The target, a galectin domain-containing protein (possibly just one domain of it): MTTTHSLVHSTFTLERDYPVTPAAVFGAWAEPERKAEWFSAPGTEHELDFRVGGREIAAGVHDGKRMTFTTTYQEIVPAERIVYTSTMGVDDAVVTVSLTTVEFAETAAGTRLTLTEHGAYLDDHEKPEWREHGTAEQLTTLGERLREMSSR

The starting binder, a 121-residue nanobody: EVQLVESGGGLVKPGGSLRLSCAASGFTLSSYSMAWFRQAPGKEREFVSAINRLGDTLYVDSVKGRFTISRDNAKNSLYLQMNSLRAEDTAVYYCAALYAGVSSYPWPLYWGQGTLVTVSS

Co-folded model of the target and the binder:
Amino acid sequence: MTTTHSLVHSTFTLERDYPVTPAAVFGAWAEPERKAEWFSAPGTEHELDFRVGGREIAAGVHDGKRMTFTTTYQEIVPAERIVYTSTMGVDDAVVTVSLTTVEFAETAAGTRLTLTEHGAYLDDHEKPEWREHGTAEQLTTLGERLREMSSR
Amino acid sequence: EVQLVESGGGLVKPGGSLRLSCAASGFTLSSYSMAWFRQAPGKEREFVSAINRLGDTLYVDSVKGRFTISRDNAKNSLYLQMNSLRAEDTAVYYCAALYAGVSSYPWPLYWGQGTLVTVSS
């Protein structure tokens, strides 16, 4: 029995401008094969049921521990907004619980994506700055994939 | 073939400095988030520092203010400047290319073979 548990709350917001339409950016979130290309590392498990009440699972083994990111989609407004809740698990123990919103806004040059995430980080297993850093990396990868598609 | 080759390790006294280098071949280093990890004898490999493709940096608390990660895209190389070294910094240091594997957790895709840093009186 541990005598003390810790809890940290953190919220971050990231913005990205993509040179494609909101529908095209949204498609990269909605389509399982496309999302896997920017959201997951090669060789990891990724499954996506993109609908309200649908689940997304990203999982793999790192340093002998099974990491599982499980998402439930709460609201989907095509090409406008996505809202989802998630847990990060390590060997069947939940270490982070989060709520994420993604907004797509048309701009003169394409789309502004705004991602906001609030998380509860349990017992120092994951740091909020790691989550923000990694999420920023995923959104940069998304931009690269979108540019590759538009140049075809 | 993808390779990461670390260099610059060695023996240094407490309070000293070292600069580690990591040369990448077989891929463009600037296309990845890059990181340093270290493994002390008898311990698990641990995260030290990362730099994303936009230049944002992340450090484990124990090295903040002492270590600086950087990269040179023209030389396809990653660096770790280590200042104010302490005995607990003794480890084999590994260069890694990261991908956002399972959410935002640092997920090494490619590893170097490591370079030994010994901090001793």

The site combines a helical stretch of the target, from E129 to E144, with strand residues such as H62, M67 and F69 and a loop around A41. The nanobody's CDR2 loop lies against the helical stretch, while its CDR3 reaches across to the strands and the loop. Numbering is sequential along each chain rather than following an antibody scheme.

All structures and binding changes here come from a computer model, not from lab measurements. In each round, a script makes one or two swaps in the parent, meaning the best design so far.

## Round 1: S104W and P106S

Both swaps are in CDR3. The binder's S104 rests against target R131 and G134 and hydrogen-bonds to the R131 backbone, while P106 has no consistent partner.

Our model estimates that the pair leaves binding about the same, so the starting design remains the parent. W104 lies against target W130, which S106 only grazes. Binder A100 gains target E137, but CDR3 loses contacts with A59 and F69. The gains and losses may simply cancel.

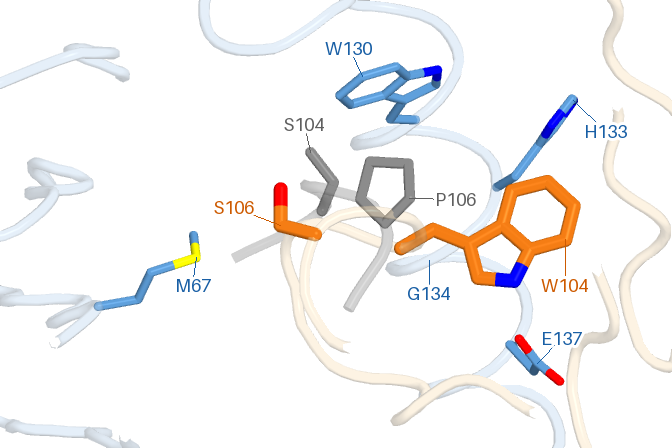
S104W and P106S near target W130, H133 and G134, with the old binder overlaid on the new pose, old side chains in gray, new ones in orange and target residues in blue. These views use one predicted model apiece and draw its polar contacts as dashes; only those that persist from model to model count as bonds in the text.

## Round 2: R53I and L58Y

In CDR2, R53 forms salt bridges with target E137 and E144, hydrogen-bonds to T141 and the E137 backbone, and touches T140. Binder L58 sits against target E129, W130 and H133.

With both swaps in place, predicted binding falls. The model cannot place this variant reliably. Isoleucine has no charge to offer the acidic helix, which is a plausible cause, though L58Y may contribute.

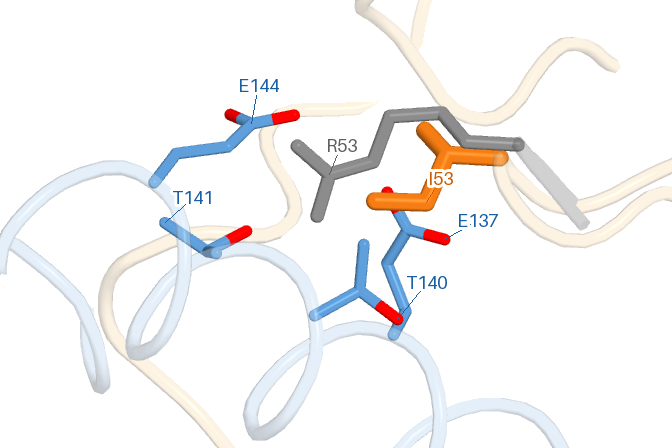
R53I overlaid on the parent's pose, beside target E137, T140, T141 and E144.

## Round 3: L58R and W107L

These swaps involve both sides of the site. Binder L58 meets the target helix at E129, W130 and H133, and W107 covers strand residues G60, V61, H62 and M67.

Under this pair, modelled affinity goes down, and no trustworthy pose emerges. Charging one hydrophobic contact and shrinking another could each be costly, and their effects cannot be separated here.

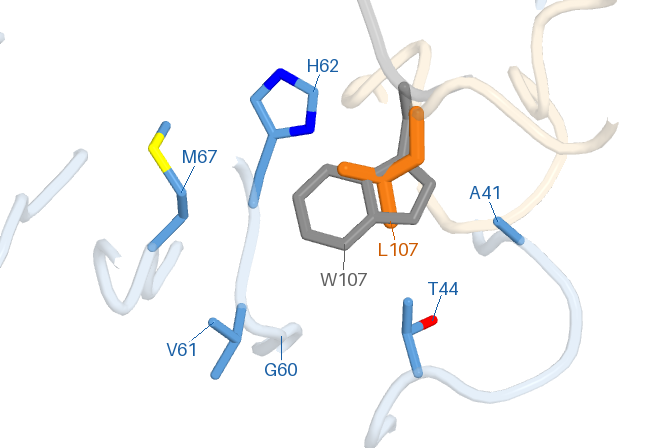
W107L overlaid on the parent's pose, with target G60, V61, H62 and M67.

## Round 4: S104E

The binder's small S104, tucked against target R131 and G134, becomes a glutamate.

With this swap, affinity is expected to decrease. There is no dependable pose to inspect. Size alone seems a poor explanation, since tryptophan is tolerated in round 1. More likely, a negative charge is unwelcome in an enclosed spot near the target's E126.

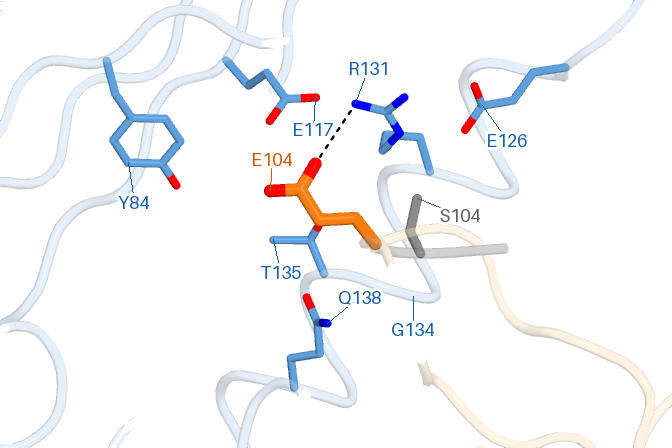
S104E among target E126, R131, G134, T135 and Q138.

## Round 5: R53Q and Y99L

Binder R53 pairs with target E137 and E144, while Y99, in CDR3, leans on the target loop at A41.

With the two swaps introduced, computed affinity falls, and the binder's placement is uncertain. Glutamine can hydrogen-bond but cannot form a salt bridge, so polarity alone may not be enough at 53. Y99L could share the blame.

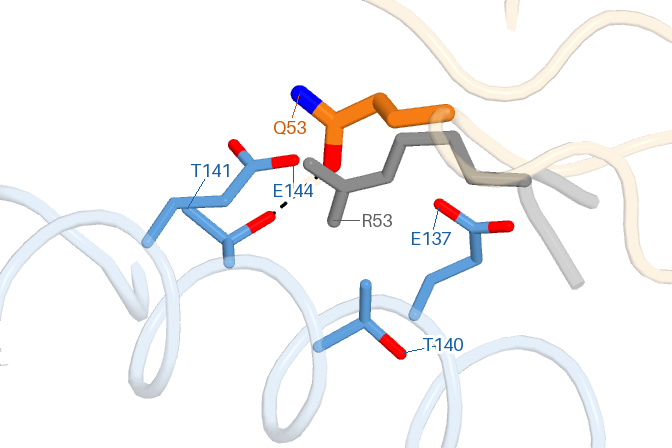
R53Q beside target E137, T140, T141 and E144.

## Round 6: P106S

This swap from round 1 now appears alone. In the parent, P106 makes no lasting contact with the target.

Our model estimates that P106S leaves binding roughly unchanged, and the parent stays. The proline seems dispensable at this stage, although the pose is too uncertain to show what serine does.

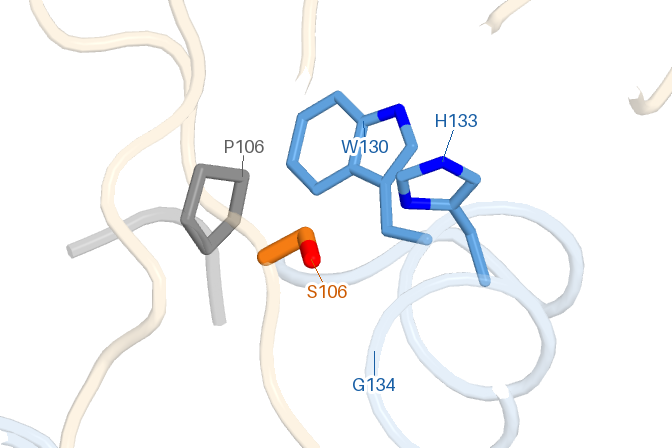
P106S near target W130, H133 and G134.

## Round 7: R53M

Methionine replaces the binder arginine that reaches target E137, T141 and E144, and nothing else changes.

With R53M in place, predicted binding falls, and the model settles on no clear pose. Methionine is long and flexible like arginine, so the loss suggests that the charged, hydrogen-bonding tip is what matters.

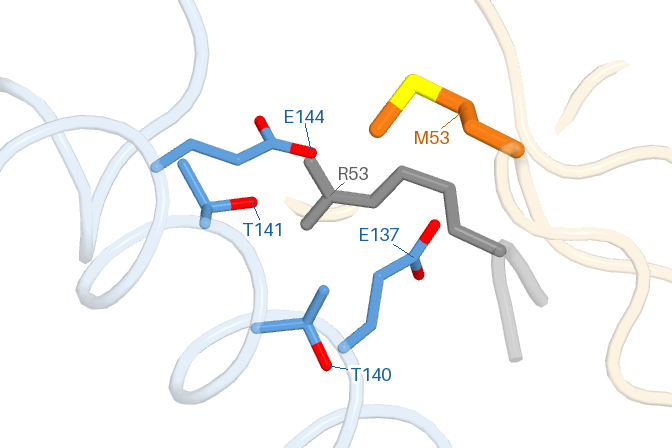
R53M with target E137, T140, T141 and E144.

## Round 8: L54E

Next door in CDR2, L54 only brushes target R16 and T140.

Under L54E, predicted affinity goes up sharply, and this variant becomes the parent. E54 rests against T140 and hydrogen-bonds to it, which a leucine side chain cannot do. A loosely placed greasy residue has apparently given way to a useful polar one. Attraction to target R16 might also help, though no salt bridge appears.

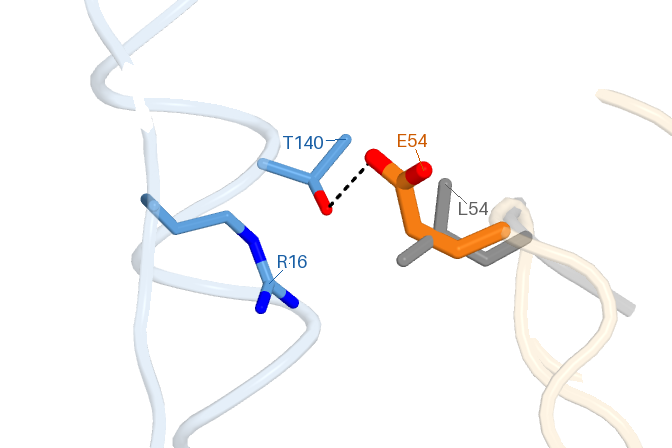
L54E beside target R16 and T140.

## Round 9: S103P

In the new parent, CDR3's S103 nestles against target F39 and F69, and its backbone hydrogen-bonds to Q138.

With proline here, affinity is expected to decrease. P103 keeps the aromatic contacts but loses the bond to Q138, plausibly because proline has no backbone NH. Binder V102 also slips off target A59, M67 and T68, and a new hydrogen bond from binder S104 to target E126 seems not to compensate.

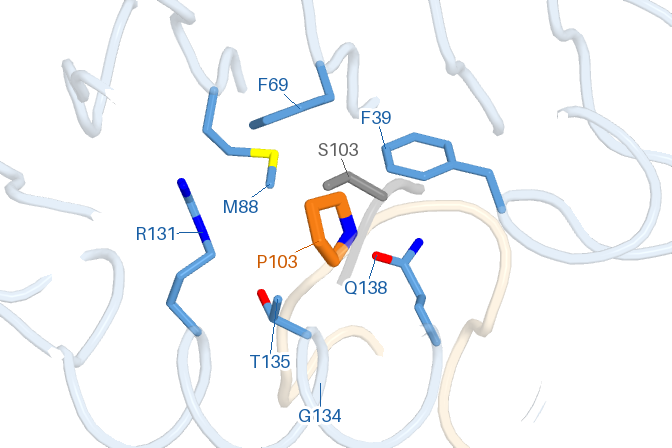
S103P with target F39, F69 and Q138.

## Round 10: W107I

The binder's W107 spreads its ring across target V61, H62 and M67.

With W107I introduced, modelled affinity falls. Isoleucine reaches only H62, and binder V102 and S104 lose touch with target M88 and G134, respectively. This strand surface probably needs a broad side chain, which may also steady the rest of CDR3.

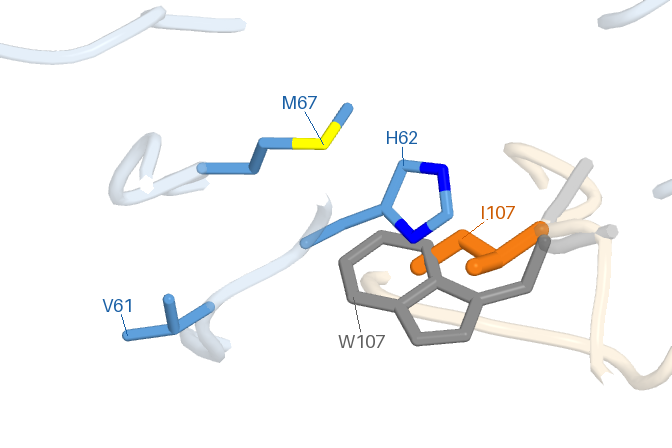
W107I against target V61, H62 and M67.

## Round 11: G101Y and P106N

Binder G101 skims the target loop at F39, S40 and A41. In this parent, P106 rests on target W130.

Our model estimates that the pair diminishes binding. Y101 reaches target T44 and hydrogen-bonds to the G60 backbone, and binder Y105 gains a bond to the backbone of target H125. N106, however, leaves W130 and only grazes H133 and G134. Losing that packing, or glycine's flexibility, may outweigh the additions, but the contacts do not settle it.

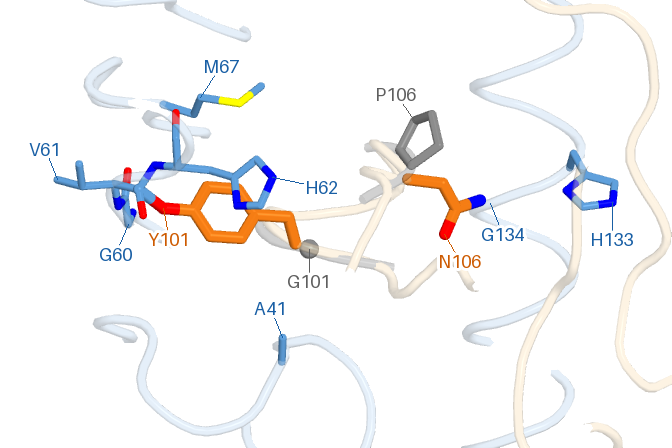
G101Y and P106N with target A41, G60, H133 and G134.

## Round 12: E54L and P106F

Binder E54, which hydrogen-bonds to target T140, returns to leucine. P106, against target W130, becomes phenylalanine.

With both in place, predicted binding falls steeply. L54 still touches T140 but without the hydrogen bond, and F106 stays on W130. CDR3 also sheds contacts with target A59, T68 and G134. Given round 8, losing the glutamate is the likeliest cause, though F106 may add to it.

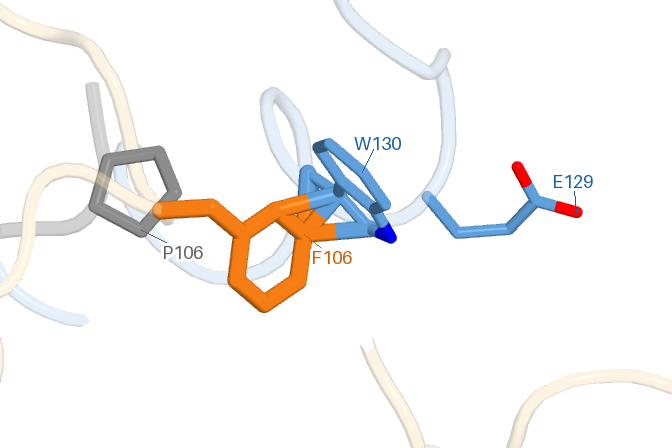
P106F beside target E129 and W130.

## Round 13: N52S and S104T

CDR2's N52 touches target H133 and E137, with a backbone hydrogen bond to H133. Binder S104 now sits against target G134 and T135 and hydrogen-bonds to the latter.

Under these swaps, computed affinity goes up, and both carry forward. S52 keeps only E137, while T104 meets target M88, E126 and R131. Binder Y99 gains a hydrogen bond to the backbone of target S40, and the G101 backbone gains one to Q138, although V102 loses strand contacts. A resettled CDR3 may explain the gain, but neither swap can be credited alone.

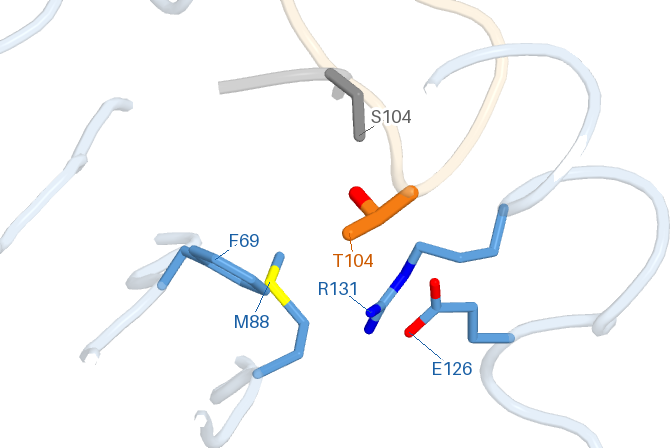
S104T with target F69, M88, E126 and R131, the old binder overlaid on the new pose.

## Round 14: Y99T and T104G

Binder Y99 lies on target A41 and P42 and bonds to the S40 backbone. T104 touches target M88, E126 and R131.

With this pair, affinity is expected to increase, and the variant takes over as parent. The pose shifts: T99 keeps A41, and G104 makes only glancing contacts. Binder G101 trades its bond to target Q138 for a backbone-to-backbone bond with A41, while A100 gains target A41 and V102 regains A58. Together, the smaller residues may let CDR3 fit more closely against the target loop.

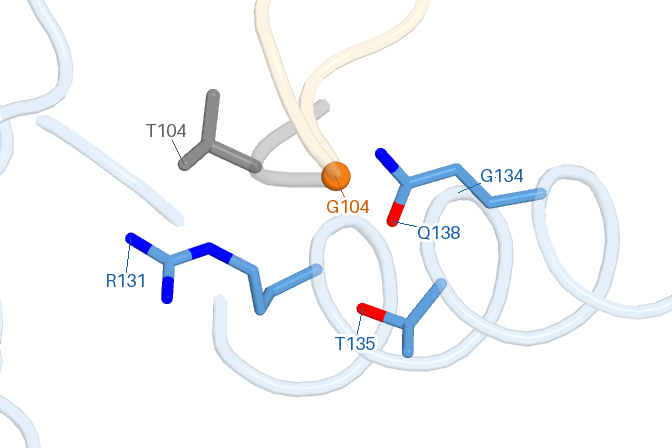
T104G with target R131, G134, T135 and Q138, the old binder overlaid on the new pose.

## Round 15: V102T and W107L

Both binder residues face the target's strands, V102 at A58 and A59, and W107 at H62 and M67.

With the swaps introduced, predicted affinity falls a long way. T102 keeps valine's partners, adds H62 and M67, and hydrogen-bonds to H62 and the G60 backbone. L107 holds only H62, and binder A100 loses target A41. The echo of round 10 points to the missing tryptophan, though burying a polar threonine may also cost more than its bonds repay.

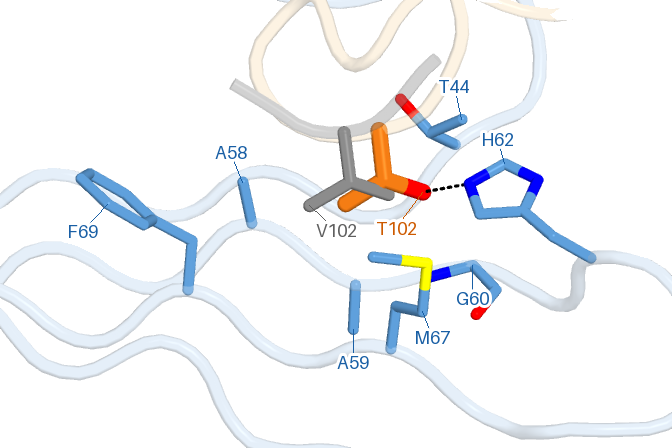
V102T among target A58, A59, G60, H62 and M67.

## Round 16: R53H

Binder R53 still bridges target E137 and E144 and hydrogen-bonds to T141.

Our model estimates that R53H greatly diminishes binding, and it finds no convincing pose. Histidine is shorter and mostly neutral, so it probably cannot engage those glutamates as arginine does.

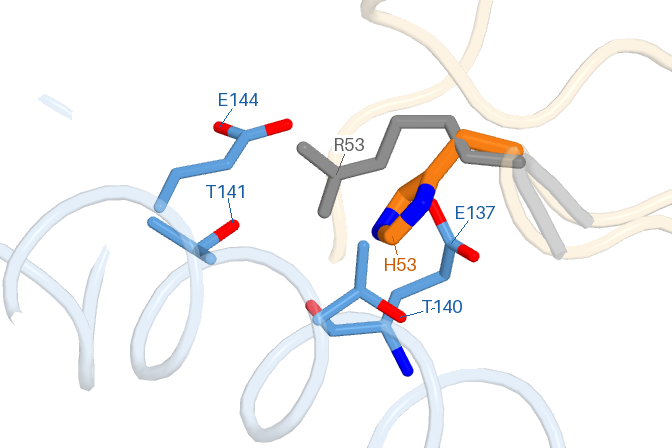
R53H overlaid on the parent's pose, with target E137, T140, T141 and E144.

## Round 17: R53Y and E54H

Neighbouring CDR2 residues change together: R53, the partner of target E137 and E144, and E54, bonded to target T140.

With both swaps in place, modelled binding falls heavily, leaving no reliable pose. Each position has mattered on its own, so the new rings likely disrupt the polar network along the helix.

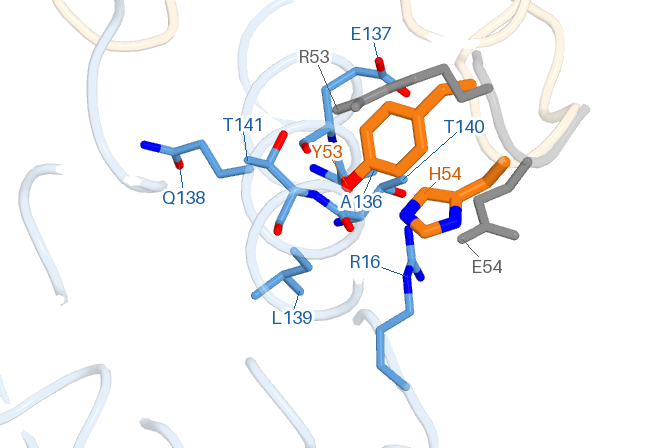
R53Y and E54H overlaid on the parent's pose, near target R16, E137, T140 and T141.

## Round 18: R53L and G101N

Binder R53 holds the target helix between E137 and E144, and G101 bonds backbone to backbone with target A41.

Under this pair, predicted affinity goes down sharply, and the pose is unresolved. Leucine cannot supply the salt bridges, consistent with every other swap at 53. Asparagine may also crowd the target loop, but its effect is not isolated.

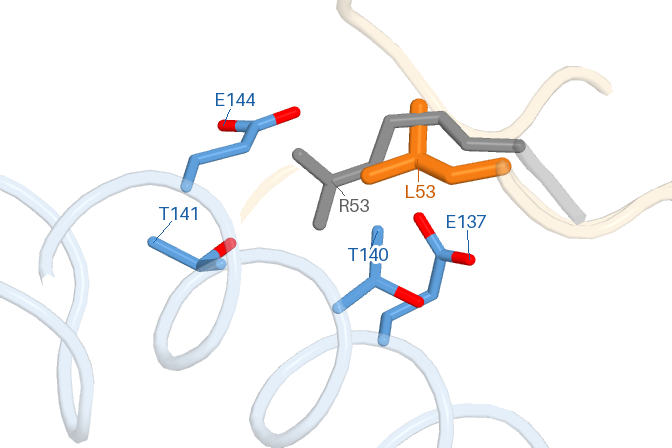
R53L overlaid on the parent's pose, beside target E137, T140, T141 and E144.

## What this target wants

The best design is the one from round 14. It differs from the start by N52S, L54E, Y99T and S104G, is predicted to bind far better, and has a confidently modelled interface.

Its sequence: EVQLVESGGGLVKPGGSLRLSCAASGFTLSSYSMAWFRQAPGKEREFVSAISREGDTLYVDSVKGRFTISRDNAKNSLYLQMNSLRAEDTAVYYCAALTAGVSGYPWPLYWGQGTLVTVSS

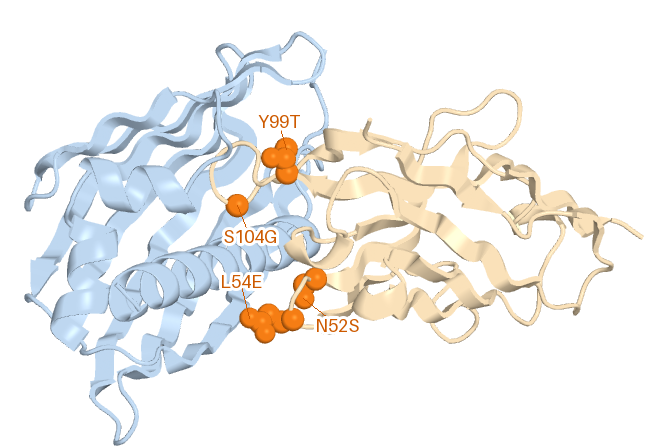
The final complex, with the target in pale blue, the binder in pale orange and side chains that differ from the start as orange spheres.

Along the target helix, the predictions favor charged, hydrogen-bonding residues in CDR2. Arginine at binder position 53 pairs with target E137 and E144, and every variant that replaces it fares worse. Glutamate at 54 bonds to target T140 and gives the clearest gain from a single swap.

In CDR3, they favor a broad tryptophan at 107 over target H62 and M67, and a residue at 103, such as serine, whose backbone can bond to target Q138. Smaller residues at 99 and 104, along with serine at 52 in CDR2, also do well, though that evidence comes from paired swaps. Keeping binder L58, G101 and V102 looks prudent, with the same caveat.

The predictions argue against removing the charge at 53, returning to leucine at 54, putting proline at 103 or glutamate at 104, and shrinking 107 to an aliphatic side chain. They favor preserving these anchors over simply collecting more contacts.